Biochemist: The target is a family 1 AP endonuclease from Chlorobiaceae: MIVASWNVNGIRAREGALESWVRQSSPDVLILQEVKASVEEIPLSIMSLDGYRSFWNDSSIRKGYSGTGILMKETPALEGATFEIPPFDIENRTVVLHTGELSIIGTYVPRGDSAQHYVLKLGYLEAMHEYVRELLACGRQILVTGDMNVAHRQVDLHRSENRPGATGIRPEERSAIDRLIALGLSDVMRELNPERDDLFTWWPYWRMARERNIGWRIDCFYLSGYRKDRILRAAVDMPEKSSDHAPIILEFVPESGLHEDTRSFSR

The starting minibinder is: MKKAKFKSREEFIKYFFENVKFIEDKEKVKKLLEKADEENLQELAEYVVEQVEYSGISPEQSYYLGFAVEYFFGR

Modelled complex:
């Protein structure tokens, strides 16, 4: 299964790049963040991608703000898949796909640049933790992916970006990621690349930061039941430069569905 | 300001504050934009024009842009 996540920073501004990327990469599931459009404003070229269906938590609360979505390949393996927006969602930030015994949680965590929005960020991370805990208790495998707006460790941002008190590197935000991992999730990219200090997913737009690789790793895959022998590929698509975020890609073999006949998520 | 289609720095600064409304210290940001080197100002202008053209500028994005001017132009 190929799962990708991409903060497109405006789906309309990235229409051509997104269409080309999907045709070239052919993901089974693509999670999108910062859609910045209502469903009526999403380009037809994206809505009508051959062999894909879509699910949108579009920018309905505030015009041009936030918004998340799923593009799912129409394959026999995914035919029974269901979508939801969890009750803890705020500002159109969360989409969930359930398939077999796997749940994929796509997220756009609040940035928290204002004091009020920082409180919302911490509350959102806590609510997502409880949602993940409940799904795990039901015996599901969980994949959390998206823009976390947190550099979990110092190695997850370029040294020159490490300014005291910046949002995305505060103790409370990093502790929220620690608690998510403590539920039994693994940071797949970091597990495969424990020592890399040049592994980033987002760059400031200014001072040629992208070309200089002066960035942050804030787009992640957190997988429950992590096994290295089930990971076929995990990568940041660095060459895709149309957004200030790069796409991230995980190709893995999900766990076997031992409890498919006892599952009750549709209730 | 040629690529971003502004006739002058002053024209861009007016456009900036018309669209980037949630800035903590507007006077500090304005002074920094007036003194910014042309390349940094061009990058900012291209970003702001694209965001306004396709989606608009959110309150949280406004706070970030205010910070970005202070951090990148004030160092």
């Amino acid at each position: 299964m190929i799962v990708a996540s991409w903060n497109v920073n405006g789906i309309r501004a990235r229409e051509g790049a997104l269409e080309s990327w999907v045709r070239q990469s052919s993901p089974d599931v693509l999670i999108l963040q910062e859609v910045k459009a209502s469903v009526e404003e999403i380009p037809l070229s994206i809505m009508s991608l051959d062999g894909y269906r879509s699910f949108w938590n579009d920018s309905s609360i505030r015009k041009g703000y936030s918004g998340t979505g799923i593009l799912m390949k129409e394959t026999p393996a995914l035919e029974g898949a269901t979508f939801e927006i969890p009750p803890f969602d705020i500002e159109n930030r969360t989409v969930v796909l359930h398939t077999g015994e796997l749940s994929i949680i796509g997220t756009y965590v609040p940035r928290g640049d204002s004091a009020q929005h920082y409180v919302l960020k911490l509350g959102y991370l806590e609510a997502m933790h409880e949602y993940v805990r409940e799904l795990l208790a039901c015996g599901r495998q969980i994949l959390v992916t998206g823009d976390m707006n947190v550099a979990h460790r110092q190695v997850d941002l370029h040294r020159s970006e490490n300014r005291p008190g910046a949002t995305g590197i505060r103790p409370e935000e990093r502790s929220a990621i620690d608690r998510l991992i403590a539920l039994g999730l693994s940071d797949v990219m970091r597990e495969l690349n424990p020592e890399r200090d040049d592994l980033f997913t987002w760059w400031p737009y200014w001072r040629m930061a992208r070309e200089r690789n002066i960035g942050w790793r804030i787009d992640c895959f957190y997988l429950s039941g992590y096994r290295k022998d089930r990971i076929l590929r995990a990568a940041v698509d660095m060459p895709e430069k149309s957004s200030d975020h790069a796409p991230i890609i995980l190709e893995f073999v999900p766990e076997s569905g031992l409890h498919e006949d006892t599952r009750s998520f549709s209730r | 300001m040629k690529k971003a289609k502004f006739k002058s720095r002053e024209e861009f600064i007016k456009y900036f504050f018309e669209n980037v409304k949630f800035i903590e210290d507007k006077e500090k940001v304005k002074k920094l934009l007036e003194k910014a080197d042309e390349e940094n100002l061009q990058e900012l202008a291209e970003y702001v024009v694209e965001q306004v053209e396709y989606s608009g500028i959110s309150p949280e994005q406004s706070y970030y842009l205010g910070f970005a001017v202070e951090y990148f132009f004030g160092r």

Structural biologist: All the structures and binding outcomes here are computational estimates, and none has been measured.

Biochemist: What happens with Y54R in the binder?

Structural biologist: Y54, in helix 3, rests against target R12 and A13, and its backbone hydrogen-bonds to R12. The design comes out far behind the start in the prediction. It cannot be placed reliably on the target, so its contacts are unknown. Trading an aromatic ring for a positive charge near target R12 and R14 is probably unfavorable.

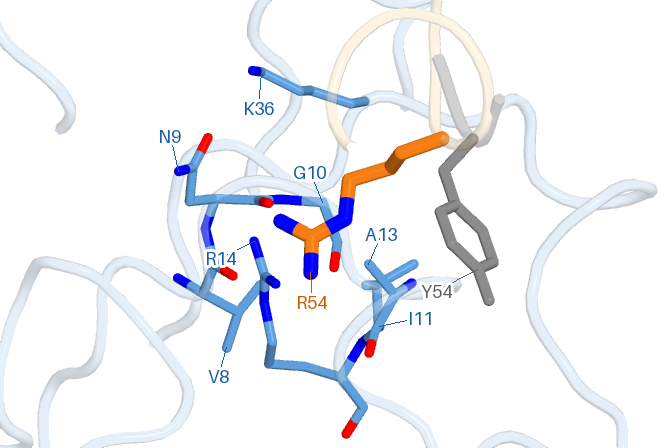
Y54R is overlaid on the earlier pose near target N9, A13, R14 and K36, with the old side chain gray, the new one orange and target residues blue. Throughout, dashed lines are the polar contacts of just the one model drawn; a bond that most other predictions lack is treated as absent in the text.

Biochemist: What about F72Y?

Structural biologist: F72, in helix 4, lies against target P204 and W206. The tyrosine version is predicted to bind more tightly and becomes the working design. It keeps that packing and hydrogen-bonds to target E161 and, through its backbone, R207. The hydroxyl seems to add a polar partner without sacrificing the ring's fit.

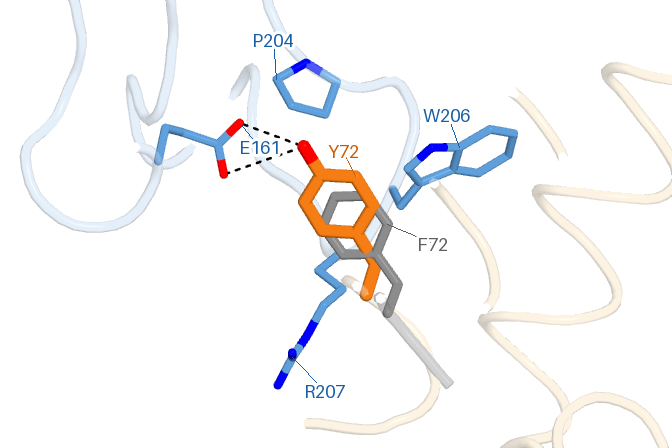
F72Y is shown with target E161, P204, W206 and R207.

Biochemist: How does E43W fare?

Structural biologist: E43, in helix 3, contacts target W206 and hydrogen-bonds to the backbone of R207. The prediction is essentially unchanged, so glutamate stays. Tryptophan only grazes target Y205 and W206. Binder N40 takes over the bond to R207 and binder F73 reaches W206, while binder Y64 loses its hydrogen bond to W206. These shifts may cancel.

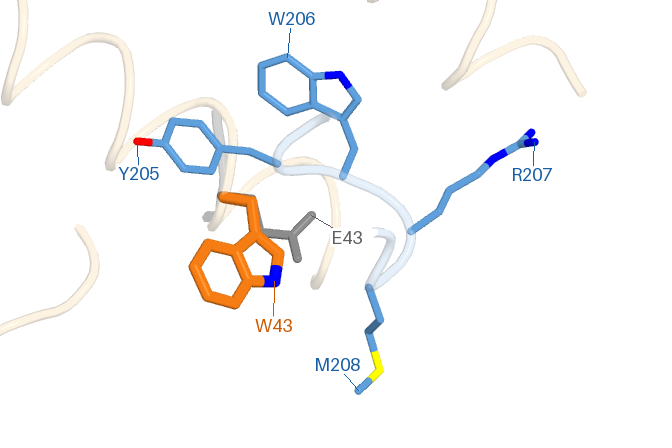
E43W is shown beside target Y205, W206, R207 and M208.

Biochemist: And Q51D, in the same helix?

Structural biologist: Q51 hydrogen-bonds to target N9 and K36. The substitution is a predicted loss and is dropped. Aspartate forms a salt bridge with K36 but gives up N9, and binder E43 loses its bond to target R207. The longer amide, which both donates and accepts hydrogen bonds, probably suits this pair of partners better.

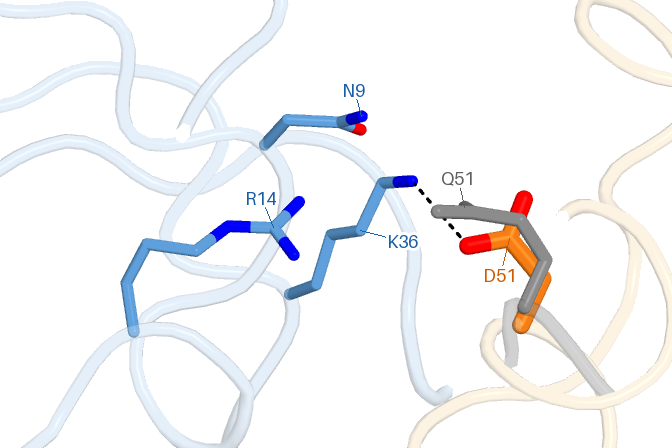
Q51D appears with target N9, R14 and K36.

Biochemist: What does Y72K do?

Structural biologist: Y72 bonds to target E161 and nestles against P204, W206 and R207. With lysine, the design is predicted to bind much more weakly, so tyrosine stays. No dependable binding geometry emerges. Although lysine could in principle pair with E161, a flexible, charged chain is likely a poor replacement for the ring.

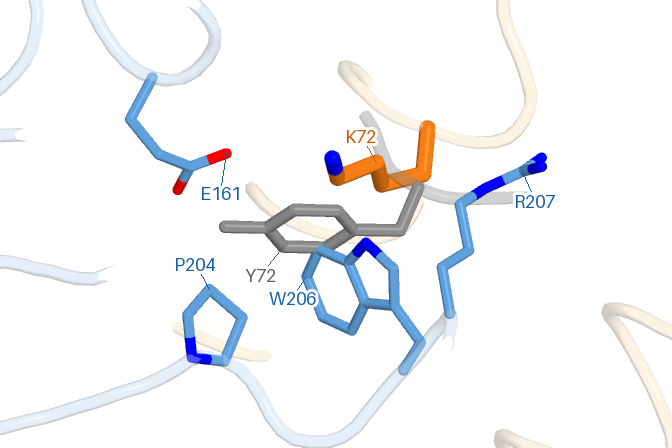
Y72K is drawn with target E161, P204, W206 and R207.

Biochemist: How about R75A?

Structural biologist: R75, at the binder's tail, only brushes target S160 and R207. The prediction stays level, and the substitution is not kept. Alanine retains a glancing contact with R207, and binder E43 loses its bond there. The arginine side chain appears to contribute little.

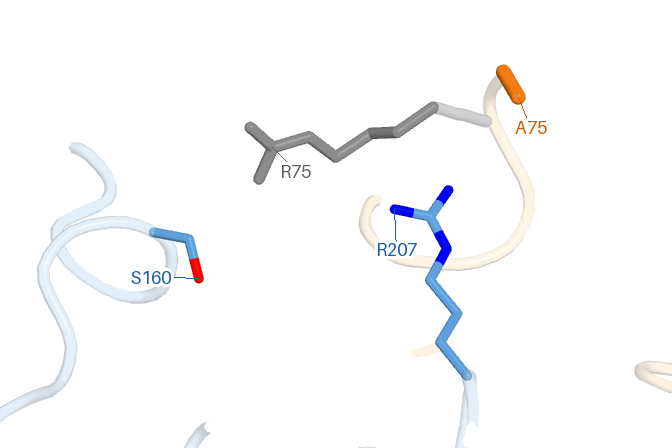
R75A is shown near target S160 and R207.

Biochemist: What comes of E43I?

Structural biologist: Again, E43 touches target W206 and bonds to the R207 backbone. This design roughly ties in the prediction and is set aside. Isoleucine sits against target Y205 and W206, and binder F73 gains contact with W206, but binder Y47 and Y64 lose interactions with that tryptophan. The added hydrophobic packing may be offset by those losses.

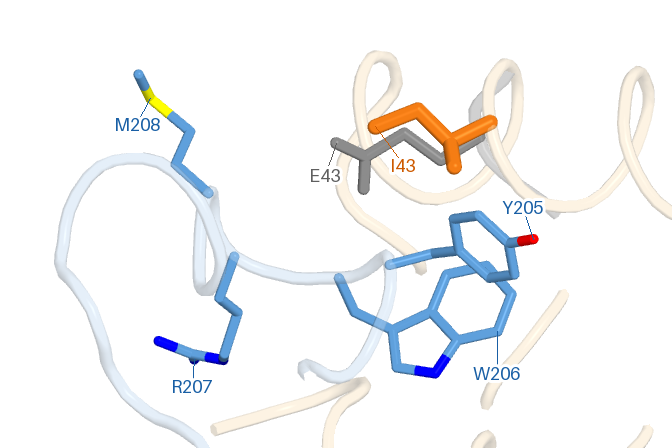
E43I appears beside target Y205, W206, R207 and M208.

Biochemist: And F67P?

Structural biologist: F67, in helix 4, leans on target R163. Predicted binding hardly moves, and the working design keeps phenylalanine. Proline scarcely reaches R163, and binder Y64 and A68 lose interactions with target W206, while new hydrogen bonds form to target R207 and H117. Proline usually strains a helix, so I would be cautious, but the ring looks dispensable.

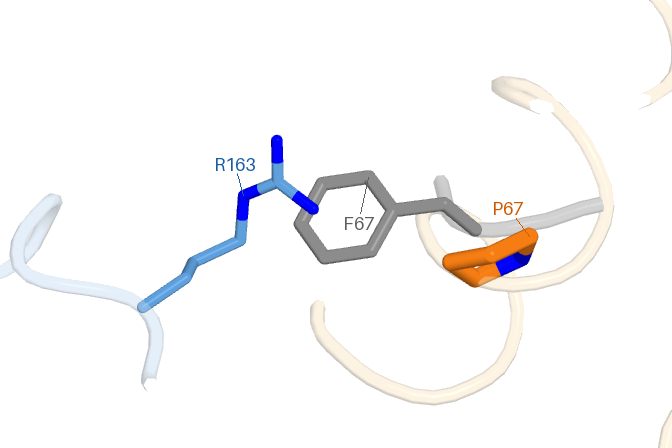
F67P is shown with target R163.

Biochemist: What is the effect of E43D?

Structural biologist: It shortens the acid that contacts target W206 and the R207 backbone. This design comes out ahead in the prediction and is carried forward. Aspartate loses the backbone bond but lies against target Y205 and W206, while binder E60 and F73 gain contact with target Y65 and W206, respectively. Isoleucine makes similar gains, so the difference may be that aspartate disturbs less: unlike isoleucine or tryptophan, it spares binder Y64's hydrogen bond to W206.

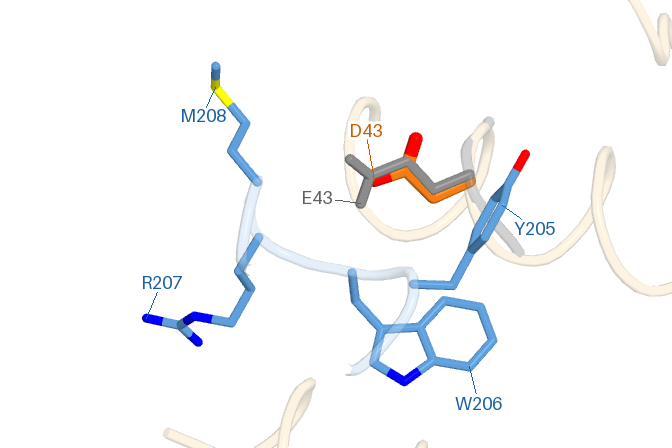
E43D is drawn with target Y205, W206, R207 and M208.

Biochemist: How does Q61D compare?

Structural biologist: Q61, in helix 4, has only marginal contact with target N9 and K36. Aspartate is predicted to stabilize the complex and joins the working design. It forms a salt bridge with K36, and binder Y47 gains a hydrogen bond to N9, apparently outweighing repulsion from nearby target E34. Compared with Q51D, the acid reaches the same lysine from a position with little to give up.

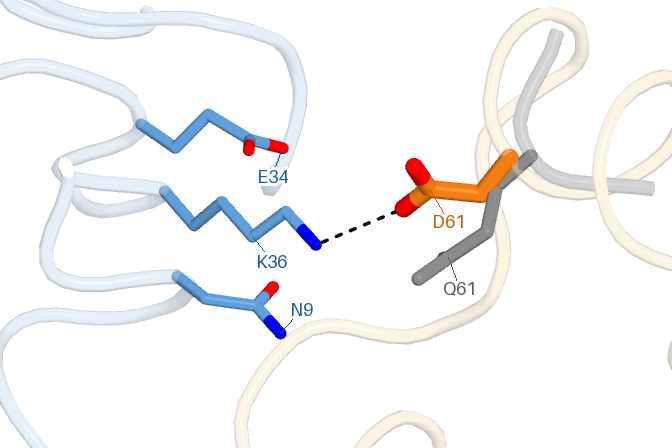
Q61D is shown among target N9, E34 and K36.

Biochemist: What about Y72R?

Structural biologist: Y72 still bonds to target E161 and rests on P204 and W206. The arginine design is a poorer predicted binder and is discarded. It makes a salt bridge with E161 and still contacts P204 and W206, but helix 3 rearranges its interactions: binder S55 gains hydrogen bonds, while binder Y47 loses target N9 and W206. As with lysine, charge seems not to compensate for the missing ring.

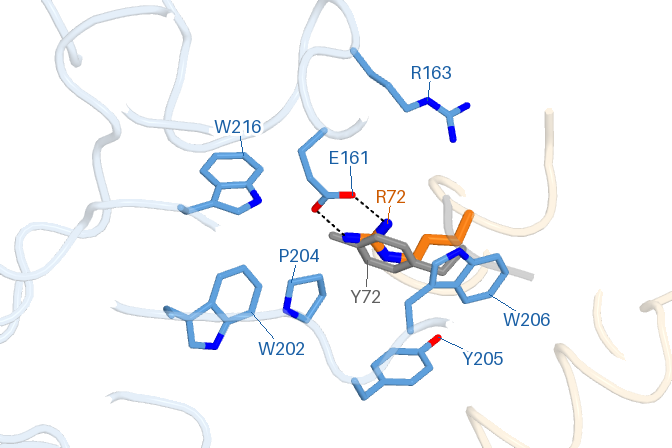
Y72R appears with target residues including E161, P204 and W206.

Biochemist: And L44K, E46P and R75H together?

Structural biologist: In helix 3, L44 sits against target W206 and E46 skims Y205, while the terminal R75 lies near the like charge of target R163. The result is a large predicted loss, and none is kept. The model finds no reliable placement. Lysine could spoil a hydrophobic contact and proline could disrupt the helix, but the effects cannot be separated.

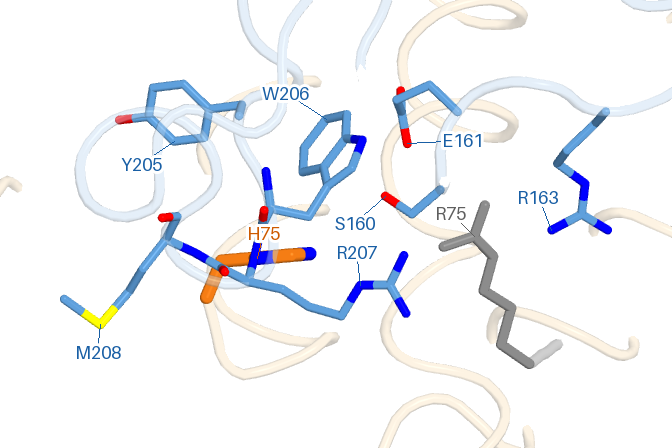
R75H is overlaid on the earlier pose near target S160, E161, R163 and R207.

Biochemist: What happens with E38D, S55G and Y72R?

Structural biologist: E38, in helix 3, has no persistent target contact, the loop residue S55 touches target K36, and Y72 engages target E161, P204 and W206. The combination is predicted to destabilize the complex and is dropped. D38 stays uninvolved, glycine loses the K36 packing, and arginine again pairs with E161. Y72R is unfavorable alone and may account for the loss, leaving the others' effects uncertain.

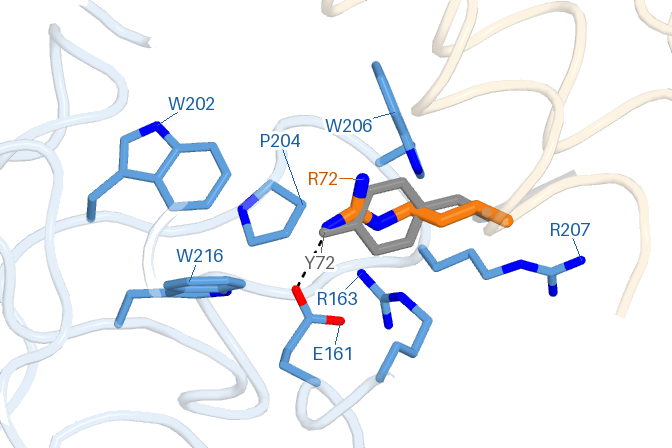
Y72R in this combination is shown with target E161, P204, W206 and R207.

Biochemist: How about E46D, P59E and F67S?

Structural biologist: E46 grazes target Y205, while in helix 4, P59 contacts target R62 and F67 now meets target A166. Together they give a predicted gain, and all enter the working design. E59 rests against target H117 and hydrogen-bonds to it, D46 has no lasting contact, and S67 just brushes target D113. Binder M1 also reaches Y205. The H117 bond is a plausible contributor, but no substitution here is tested alone.

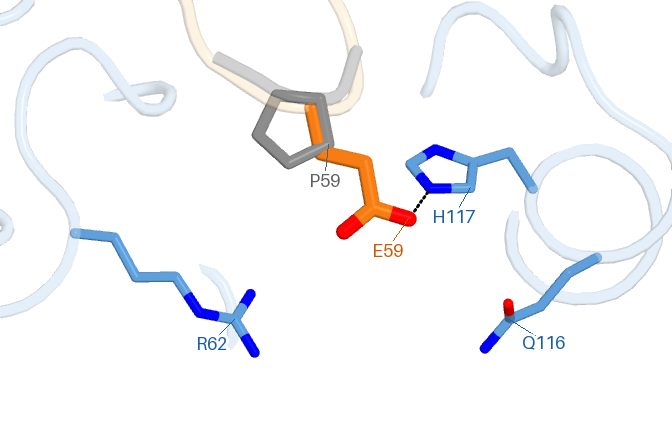
P59E is drawn with target R62, Q116 and H117.

Biochemist: What does Y47V do?

Structural biologist: Y47, in helix 3, hydrogen-bonds to target N9 and lies against Y205 and W206. Predicted binding is about the same, so tyrosine remains. Valine keeps the packing but cannot make that bond, and binder Q51 loses its bonds to target N9 and K36, while the backbone of binder R75 gains one to target R207. Packing may matter most here, though the contacts do not fully explain the tolerance.

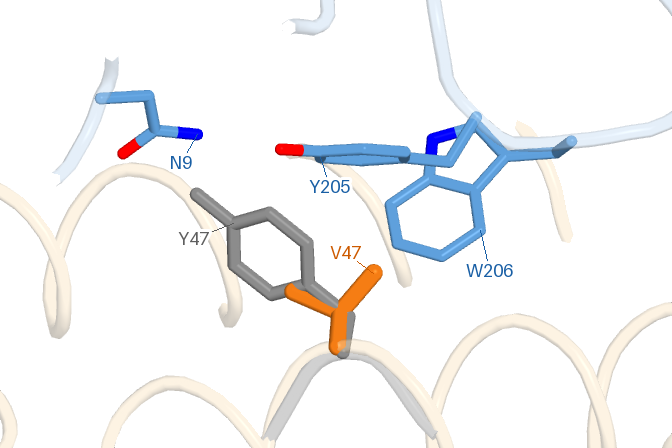
Y47V is shown with target N9, Y205 and W206.

Biochemist: Which design is best overall?

Structural biologist: The one carrying E43D, E46D, P59E, Q61D, F67S and F72Y. It comes out far ahead of the start in the prediction, with a confidently modelled interface.

Its sequence is: MKKAKFKSREEFIKYFFENVKFIEDKEKVKKLLEKADEENLQDLADYVVEQVEYSGISEEDSYYLGSAVEYYFGR

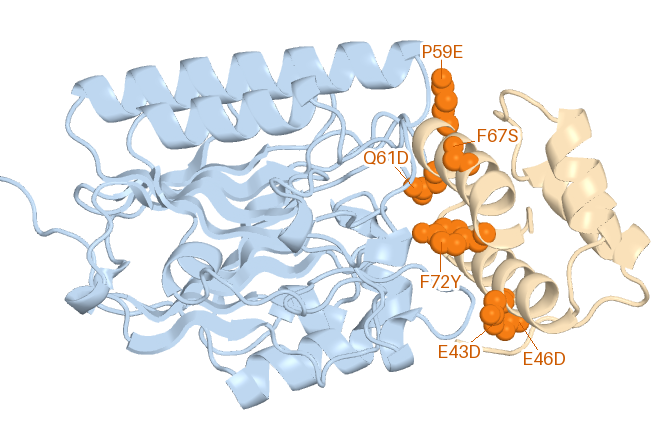
The final complex shows the target in pale blue and the binder in pale orange, with side chains that differ from the start as orange spheres.

Biochemist: So what does this target want from a binder?

Structural biologist: The predictions favor hydrophobic side chains from helices 3 and 4 around target W206, supplied by binder L44, Y47, L65, A68, Y72 and F73. Tyrosine does best of those tried at 72, combining ring packing with a bond to target E161. Elsewhere, binder Y54 covers target R12 and A13.

Around those contacts, they favor well-placed polar groups: an amide at binder 51 for target N9 and K36, aspartate at 61 for K36, and the short aspartate at 43. Binder E50 and E60 pair with target R14 and R93, and binder E59 meets target H117, although their individual contributions are untested. Binder positions 67 and 75 look tolerant, and 47 accepts valine.

The predictions argue against positive charges in place of the rings at 54 and 72, and against trading Q51's hydrogen bonds for a salt bridge. Less certainly, they discourage a charge at 44 or a proline within helix 3.